A tryptophan on an early helix is the landmark of this site, which spreads across helices, strands and loops of an N-acetyltransferase domain-containing protein from Vagococcus salmoninarum. The binder is an 86-residue miniprotein with three helices and a short strand.

Target sequence: MLLMEVAERLQAKGSQQWQQILNGSEEEIISQRIANKTLLVAENEAEEVIALCYLYQEPSQWDQDLWEESVQPNIYYLHRVALANQVSGQKIGQEFIQSIQDYLSQQGEEVVIRLDCVSYLAVLNDLYQNSGFQQVGVVADVTAGELVADFNLYEWSLK

Starting binder: QREREARRGGRGFRFYSEEALLYLFYLAIKGDDKEKVEKLFKFVFQVFLLYFNNPDFYNEDYNLEFYEFLEDAFELFSEYYRKRKQ

Here is the predicted structure of the unmutated complex.
């Protein structure tokens, strides 16, 4: 079965959710759990895709290059935030971010969310600030592919 | 059946992980539900468009993971239609 081949590839990447598919546990798979790396996609009631992001529980090499190493548990790294173009995009974006914050807060009392954002994307920087994130730094002259730019560092904490 | 309702404060969002999306593909294919398979494909195509129209798309390692998700989804869709043509 092709899905089993897909599950085996994800297992090689260390995803525990796909180990459950290989074992045939349908209800564990349907339960959304934050794995080490997971794509989250949000849809509205009209079944339109309105937002996505990646949520990591372990820092990637990118995160390790930008952030100080931490021994705190429950640090999540939010990446690749993308919002559909809509008239009320910032309100929808805040609701998307708040839903992620609420979901992770159910995981424990000491949740920290970290993210970075290139400094010139005013809409996304405003979104994070308006969603309760606090800028805790900036890393200058970061190379990202062919781009060299400053990246703002943001943290959000339950409290 | 568990429906994830992102209704904190009545927002009306549903969230899907990529694993949940691929599993929904599996169920739709296993049940030979063409309408649902096509609906899921359209959903994944919208995800693809949103991902690559994002102006802060900078990290090839993240892109590789997304490419693998897309490959898995498109292979499932393609295999479903190959089998139906026979």
């Amino acid at each position: 079965m092709l899905l089993m081949e897909v599950a085996e590839r994800l297992q090689a990447k260390g995803s525990q959710q796909w180990q459950q598919i290989l074992n045939g546990s349908e209800e564990e798979i349907i339960s959304q759990r934050i794995a080490n790396k997971t794509l989250l996609v949000a849809e509205n009631e009209a079944e339109e895709v309105i937002a996505l992001c990646y949520l990591y529980q372990e820092p990637s090499q990118w995160d390790q290059d930008l952030w100080e190493e931490s021994v705190q548990p429950n640090i999540y790294y939010l990446h690749r935030v993308a919002l559909a173009n809509q008239v009320s995009g910032q309100k929808i974006g805040q609701e998307f971010i708040q839903s992620i914050q609420d979901y992770l807060s159910q995981q424990g009392e000491e949740v920290v969310i970290r993210l970075d954002c290139v400094s010139y994307l005013a809409v996304l920087n405003d979104l994070y600030q308006n969603s309760g994130f606090q800028q805790v730094g900036v890393v200058a002259d970061v190379t990202a592919g062919e781009l060299v730019a400053d990246f703002n560092l943001y943290e959000w904490s339950l409290k | 059946q568990r429906e994830r309702e992102a209704r904190r404060g009545g927002r009306g969002f549903r969230f899907y992980s990529e694993e949940a999306l691929l599993y929904l593909f599996y169920l739709a294919i296993k049940g030979d539900d063409k309408e649902k398979v096509e609906k899921l494909f359209k959903f994944v195509f919208q995800v693809f468009l949103l991902y690559f129209n994002n102006p802060d798309f900078y990290n090839e390692d993240y892109n590789l993971e997304f490419y693998e998700f897309l490959e898995d989804a498109f292979e499932l869709f393609s295999e479903y239609y190959r089998k139906r043509k026979q």

Each step mutates the parent sequence, meaning the best binder so far. All structures and outcomes are computed, and none has been measured.

## Step 1: F15L, Y26V

F15L and Y26V together are predicted to be beneficial. On the binder's strand, leucine keeps the phenylalanine's contact with target A42 but trades F96 and S99 for Y103. In helix 1, valine meets target W18 and L22, where tyrosine touched L3.

The binder repositions, bringing its I29 and K30 against target L22 too. Smaller hydrophobic side chains may let it settle against this greasy patch. Both mutations carry forward.

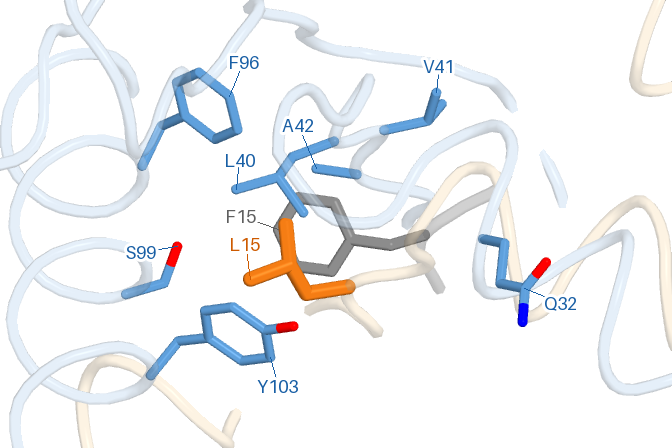
F15L near target A42, F96, S99 and Y103, with the old side chain gray, the new one orange and target residues blue. Each close-up shows one of several predicted models, with close polar atoms joined by dashes; the text counts only contacts that most of the models share.

## Step 2: Y16R, Y51R

With Y16R and Y51R, the modelled interface deteriorates. Arginine at strand position 16 keeps the backbone pairing with target V41 and forms a salt bridge to E43. In helix 2, however, Y51 lay against target L52 and hydrogen-bonded to R80. Its replacement loses both and puts a positive charge beside R80, a plausible source of the cost. The parent stays.

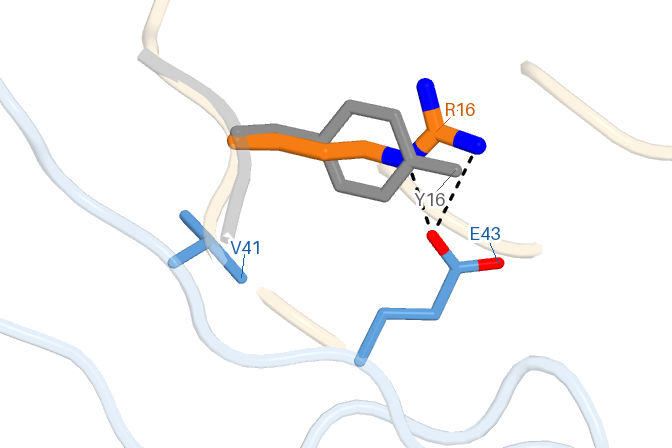
Y16R beside target V41 and E43.

## Step 3: E18A, F43M

The pair E18A and F43M is predicted to be neutral. Alanine in helix 1 preserves the backbone hydrogen bond and contact with target L39. Methionine in helix 2 touches target E43 but loses the phenylalanine's reach to V41 and V49. The contacts do not explain why this costs nothing, and neither mutation is kept.

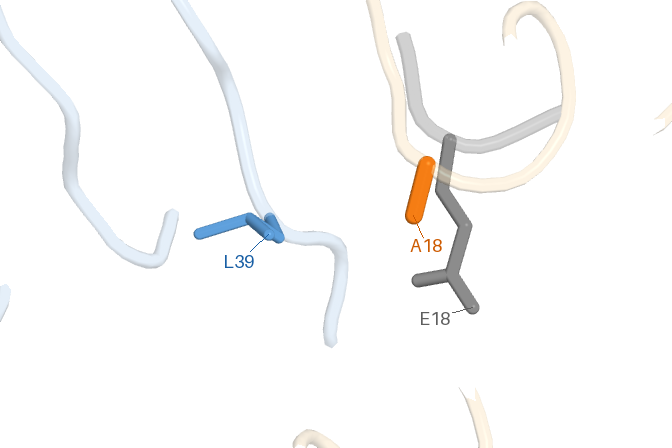
E18A by target L39, with the old binder laid onto the new pose.

## Step 4: R14Y, E65M

R14Y with E65M leaves predicted affinity about the same. Strand position 14 pairs with target E43 through its backbone, which tyrosine can also do. In helix 3, methionine gives up the glutamate's hydrogen bond to target Y56 but adds contact with K37 and Y54, perhaps an even trade. The parent is unchanged.

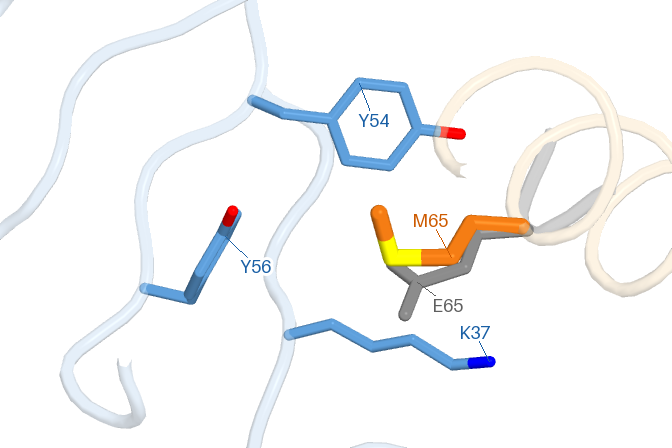
E65M among target K37, Y54 and Y56.

## Step 5: Y16A, F69L, E71K

Combining Y16A, F69L and E71K is expected to reduce affinity sharply. No reliable bound arrangement emerges, so only the old contacts offer clues. On the strand, Y16 hydrogen-bonded to target E43. In helix 3, F69 rested against target L39, and E71 formed a salt bridge with target K13, which a lysine would probably repel. The blame cannot be divided, and all are dropped.

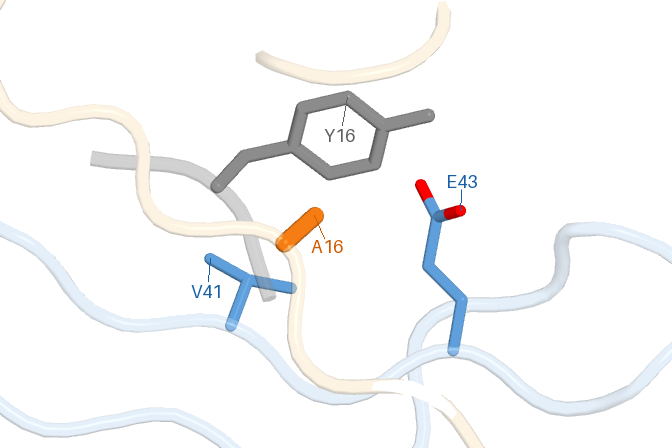
Y16A with target V41 and E43.

## Step 6: F57K, Y58N, E65D

The variant carrying F57K, Y58N and E65D comes out ahead in the prediction. Loop position 57 has no consistent target contact with either residue. Next door, asparagine keeps target A144 but loses the tyrosine's contacts with W62 and F151.

In helix 3, aspartate retains the hydrogen bond to target Y56 and adds contact with K37 and Y54. It may combine the glutamate's polar bond with the broader fit seen for methionine, though its effect is not isolated. This becomes the parent sequence.

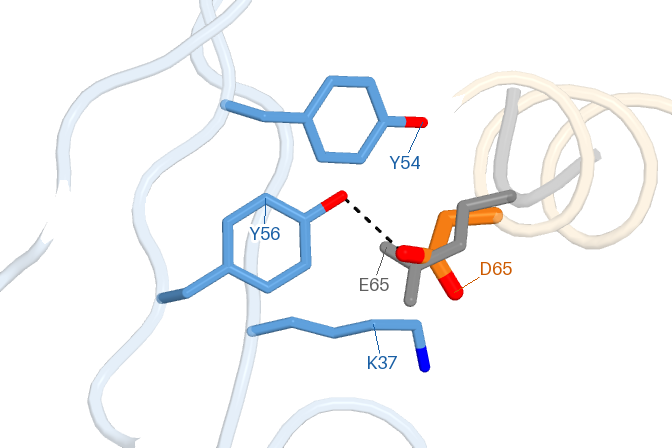
E65D against target K37, Y54 and Y56.

## Step 7: E18A, N54S

E18A paired with N54S is predicted to be deleterious. In the current parent, E18 in helix 1 also touches target I34 and makes an additional hydrogen bond to the L39 backbone. Alanine loses both, while serine at loop position 54 keeps the contact with target A82.

The binder shifts, and its E19 leaves target S31 and I34. E18 may have more to lose now than in step 3, although the accompanying mutation also differs. Neither is kept.

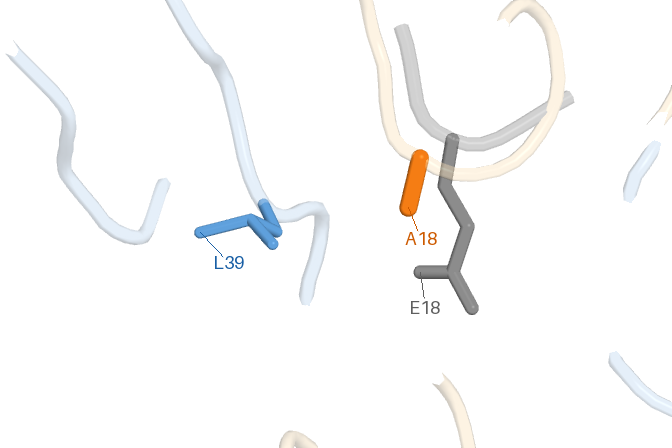
E18A near target L39, with the old binder superimposed on the new pose.

## Step 8: E18Y, L22V, E79K

E18Y, L22V and E79K together come out behind in the prediction. Tyrosine keeps target I34 and L39 but lacks the glutamate's extra hydrogen bond. Also in helix 1, the shorter valine loses target W18 and only grazes I30 and I34. Lysine in helix 3 keeps target L22 but loses Q19. The binder moves, plausibly because helix 1 is less well anchored, and the parent stands.

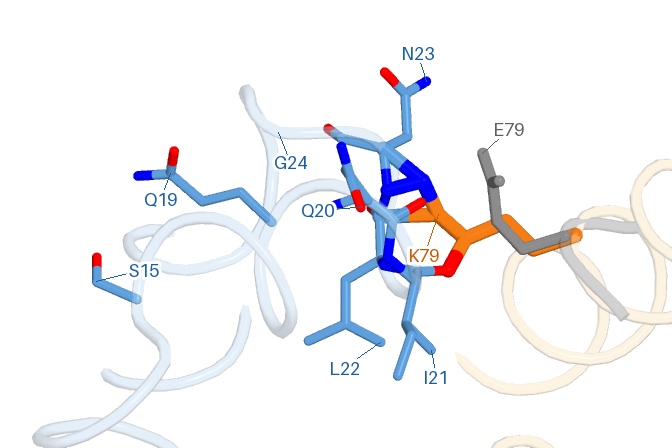
E79K near target Q19 and L22.

## Step 9: G9S, F45D

G9S and F45D are predicted to be neutral as a pair. Neither original residue consistently touches the target. Serine in the loop before the strand brushes target S99, and aspartate in helix 2 meets target L3. These contacts seem too peripheral to matter, and the mutations are not adopted.

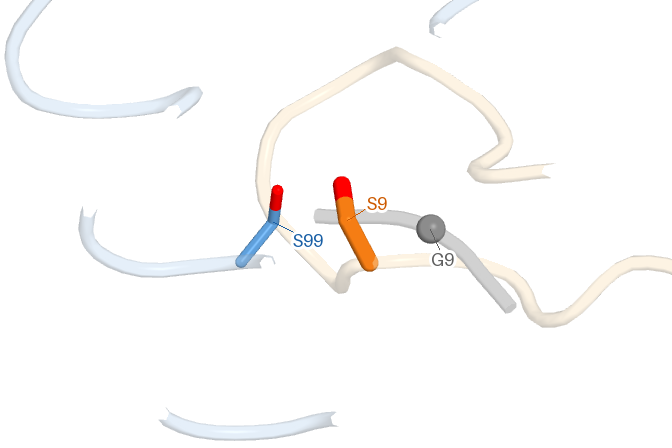
G9S beside target S99.

## Step 10: E18A, V47I, E75A

Introducing E18A, V47I and E75A is predicted to destabilize the complex. Alanine at 18 again loses target I34 and the extra bond to L39. Isoleucine in helix 2 touches target V41 and V49, just as valine did. In helix 3, alanine at 75 leaves target W18 and scarcely reaches L2.

Binder L22 also leaves W18 as the complex rearranges, so uncovering the tryptophan may contribute. The parent is retained.

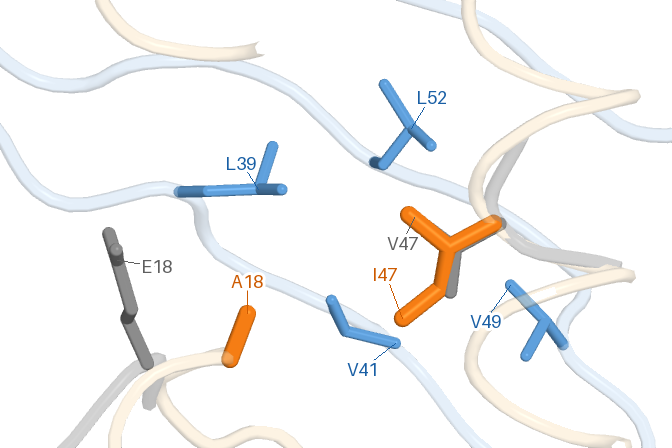
E18A and V47I with target L39, V41, V49 and L52, the old binder laid onto the new pose.

## Step 11: F69Y, E75I, L76I

With F69Y, E75I and L76I, all in helix 3, the modelled interface deteriorates badly. Tyrosine still meets target L39. But position 75 moves from target W18 to L2, and position 76 from W18 and L22 to V6. Isoleucine branches close to the backbone and may fit this surface poorly. All are discarded.

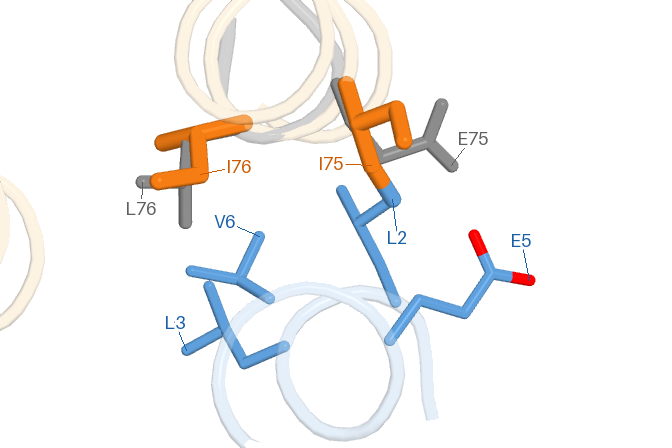
E75I and L76I near target L2 and V6, with the old binder overlaid on the new pose.

## Step 12: R14K, F43A

R14K plus F43A is expected to reduce affinity greatly. Lysine preserves the strand's backbone bond to target E43. Alanine in helix 2 loses target V41 and hardly reaches E43 or V49, and the repositioned binder's V26, I29 and K30 all leave target L22.

Lost bulk at 43 is the likelier cause, since the larger methionine was tolerated in step 3. The parent stays.

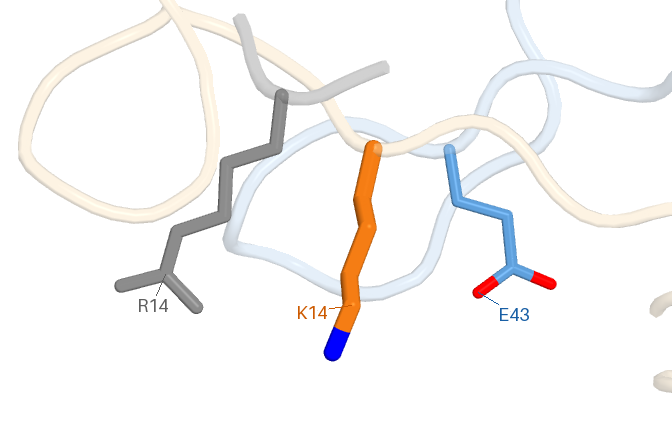
R14K next to target E43.

## Step 13: E18L, F66M, D72E

The set E18L, F66M and D72E falls far behind in the prediction. Leucine in helix 1 loses target I34 and the extra bond to L39. In helix 3, methionine keeps target L39 and the backbone bond to Y54, but loses the ring's packing against Y54. Glutamate at 72 preserves both the target W18 contact and the R33 salt bridge. These modest changes do not fully explain so large a drop, and none is kept.

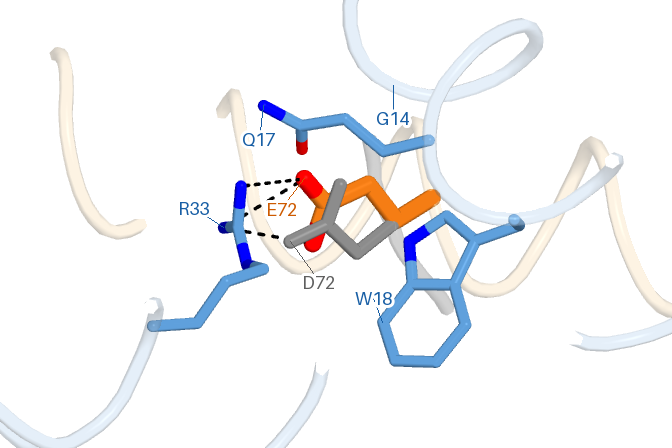
D72E beside target W18 and R33.

## Step 14: L15E, E18R, E68L

L15E, E18R and E68L are together predicted to be strongly deleterious, and the binder finds no dependable placement. Strand residue L15 nestled among target F96, S99 and Y103, an unlikely home for a charge. E18 in helix 1 bonded to the target L39 backbone. E68 in helix 3 formed salt bridges with target R33 and K37, which leucine cannot. Any could contribute, and all are set aside.

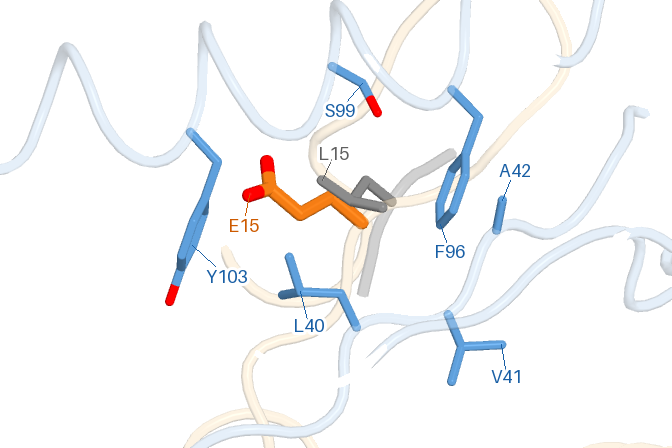
L15E near target F96, S99 and Y103, with the variant laid onto the parent's pose.

## Step 15: F13Y, F66H

F13Y with F66H is predicted to destabilize the complex severely. On the strand, tyrosine gains contact with target N44 and hydrogen bonds to the E95 and F96 backbone, but loses packing against F96 and S99. Histidine in helix 3 keeps target Y54 and loses L39. Both surroundings may prefer a nonpolar ring, and the parent holds.

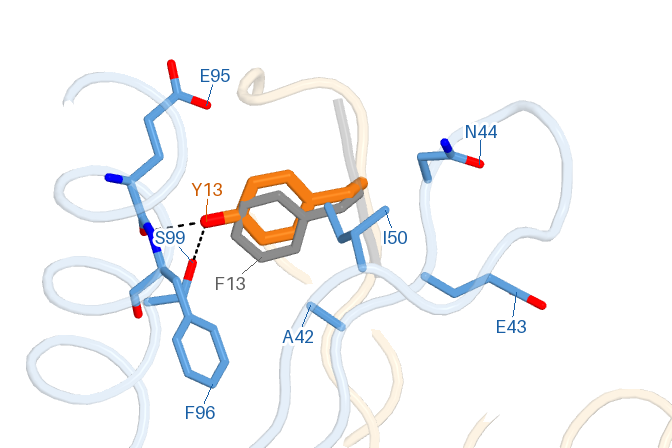
F13Y among target A42, N44, I50, E95, F96 and S99.

## What this target wants

The best design comes from step 6 and carries F15L, Y26V, F57K, Y58N and E65D. It is predicted to bind far better than the start, with a confidently modelled interface.

Final binder: QREREARRGGRGFRLYSEEALLYLFVLAIKGDDKEKVEKLFKFVFQVFLLYFNNPDKNNEDYNLDFYEFLEDAFELFSEYYRKRKQ

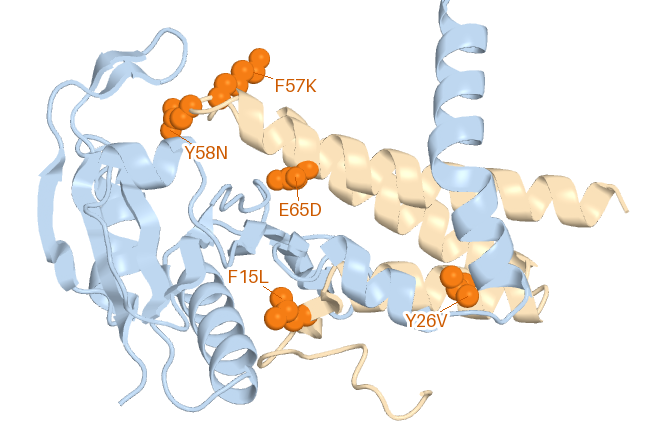
The final complex, with the target pale blue, the binder pale orange and side chains that differ from the start as orange spheres.

The predictions favor a binder whose positions 14, 16 and 18 pair with the target backbone at E43, V41 and L39, with nonpolar F13 and L15 facing target F96. They also favor covering target W18 and L22, using binder L22, V26, E75 and L76. Position 43 appears to need a large hydrophobic side chain, and position 66 a phenylalanine between target L39 and Y54.

Among polar contacts, the favored design keeps binder E18 bonded to the target L39 backbone, Y51 to R80 and D65 to Y56, with acidic E68 and D72 facing target R33. Although the mutations were always tested in groups, the predictions argue against positive charge beside target R80, polar groups at binder positions 13, 15 and 66, and trimming the side chains that cover the tryptophan.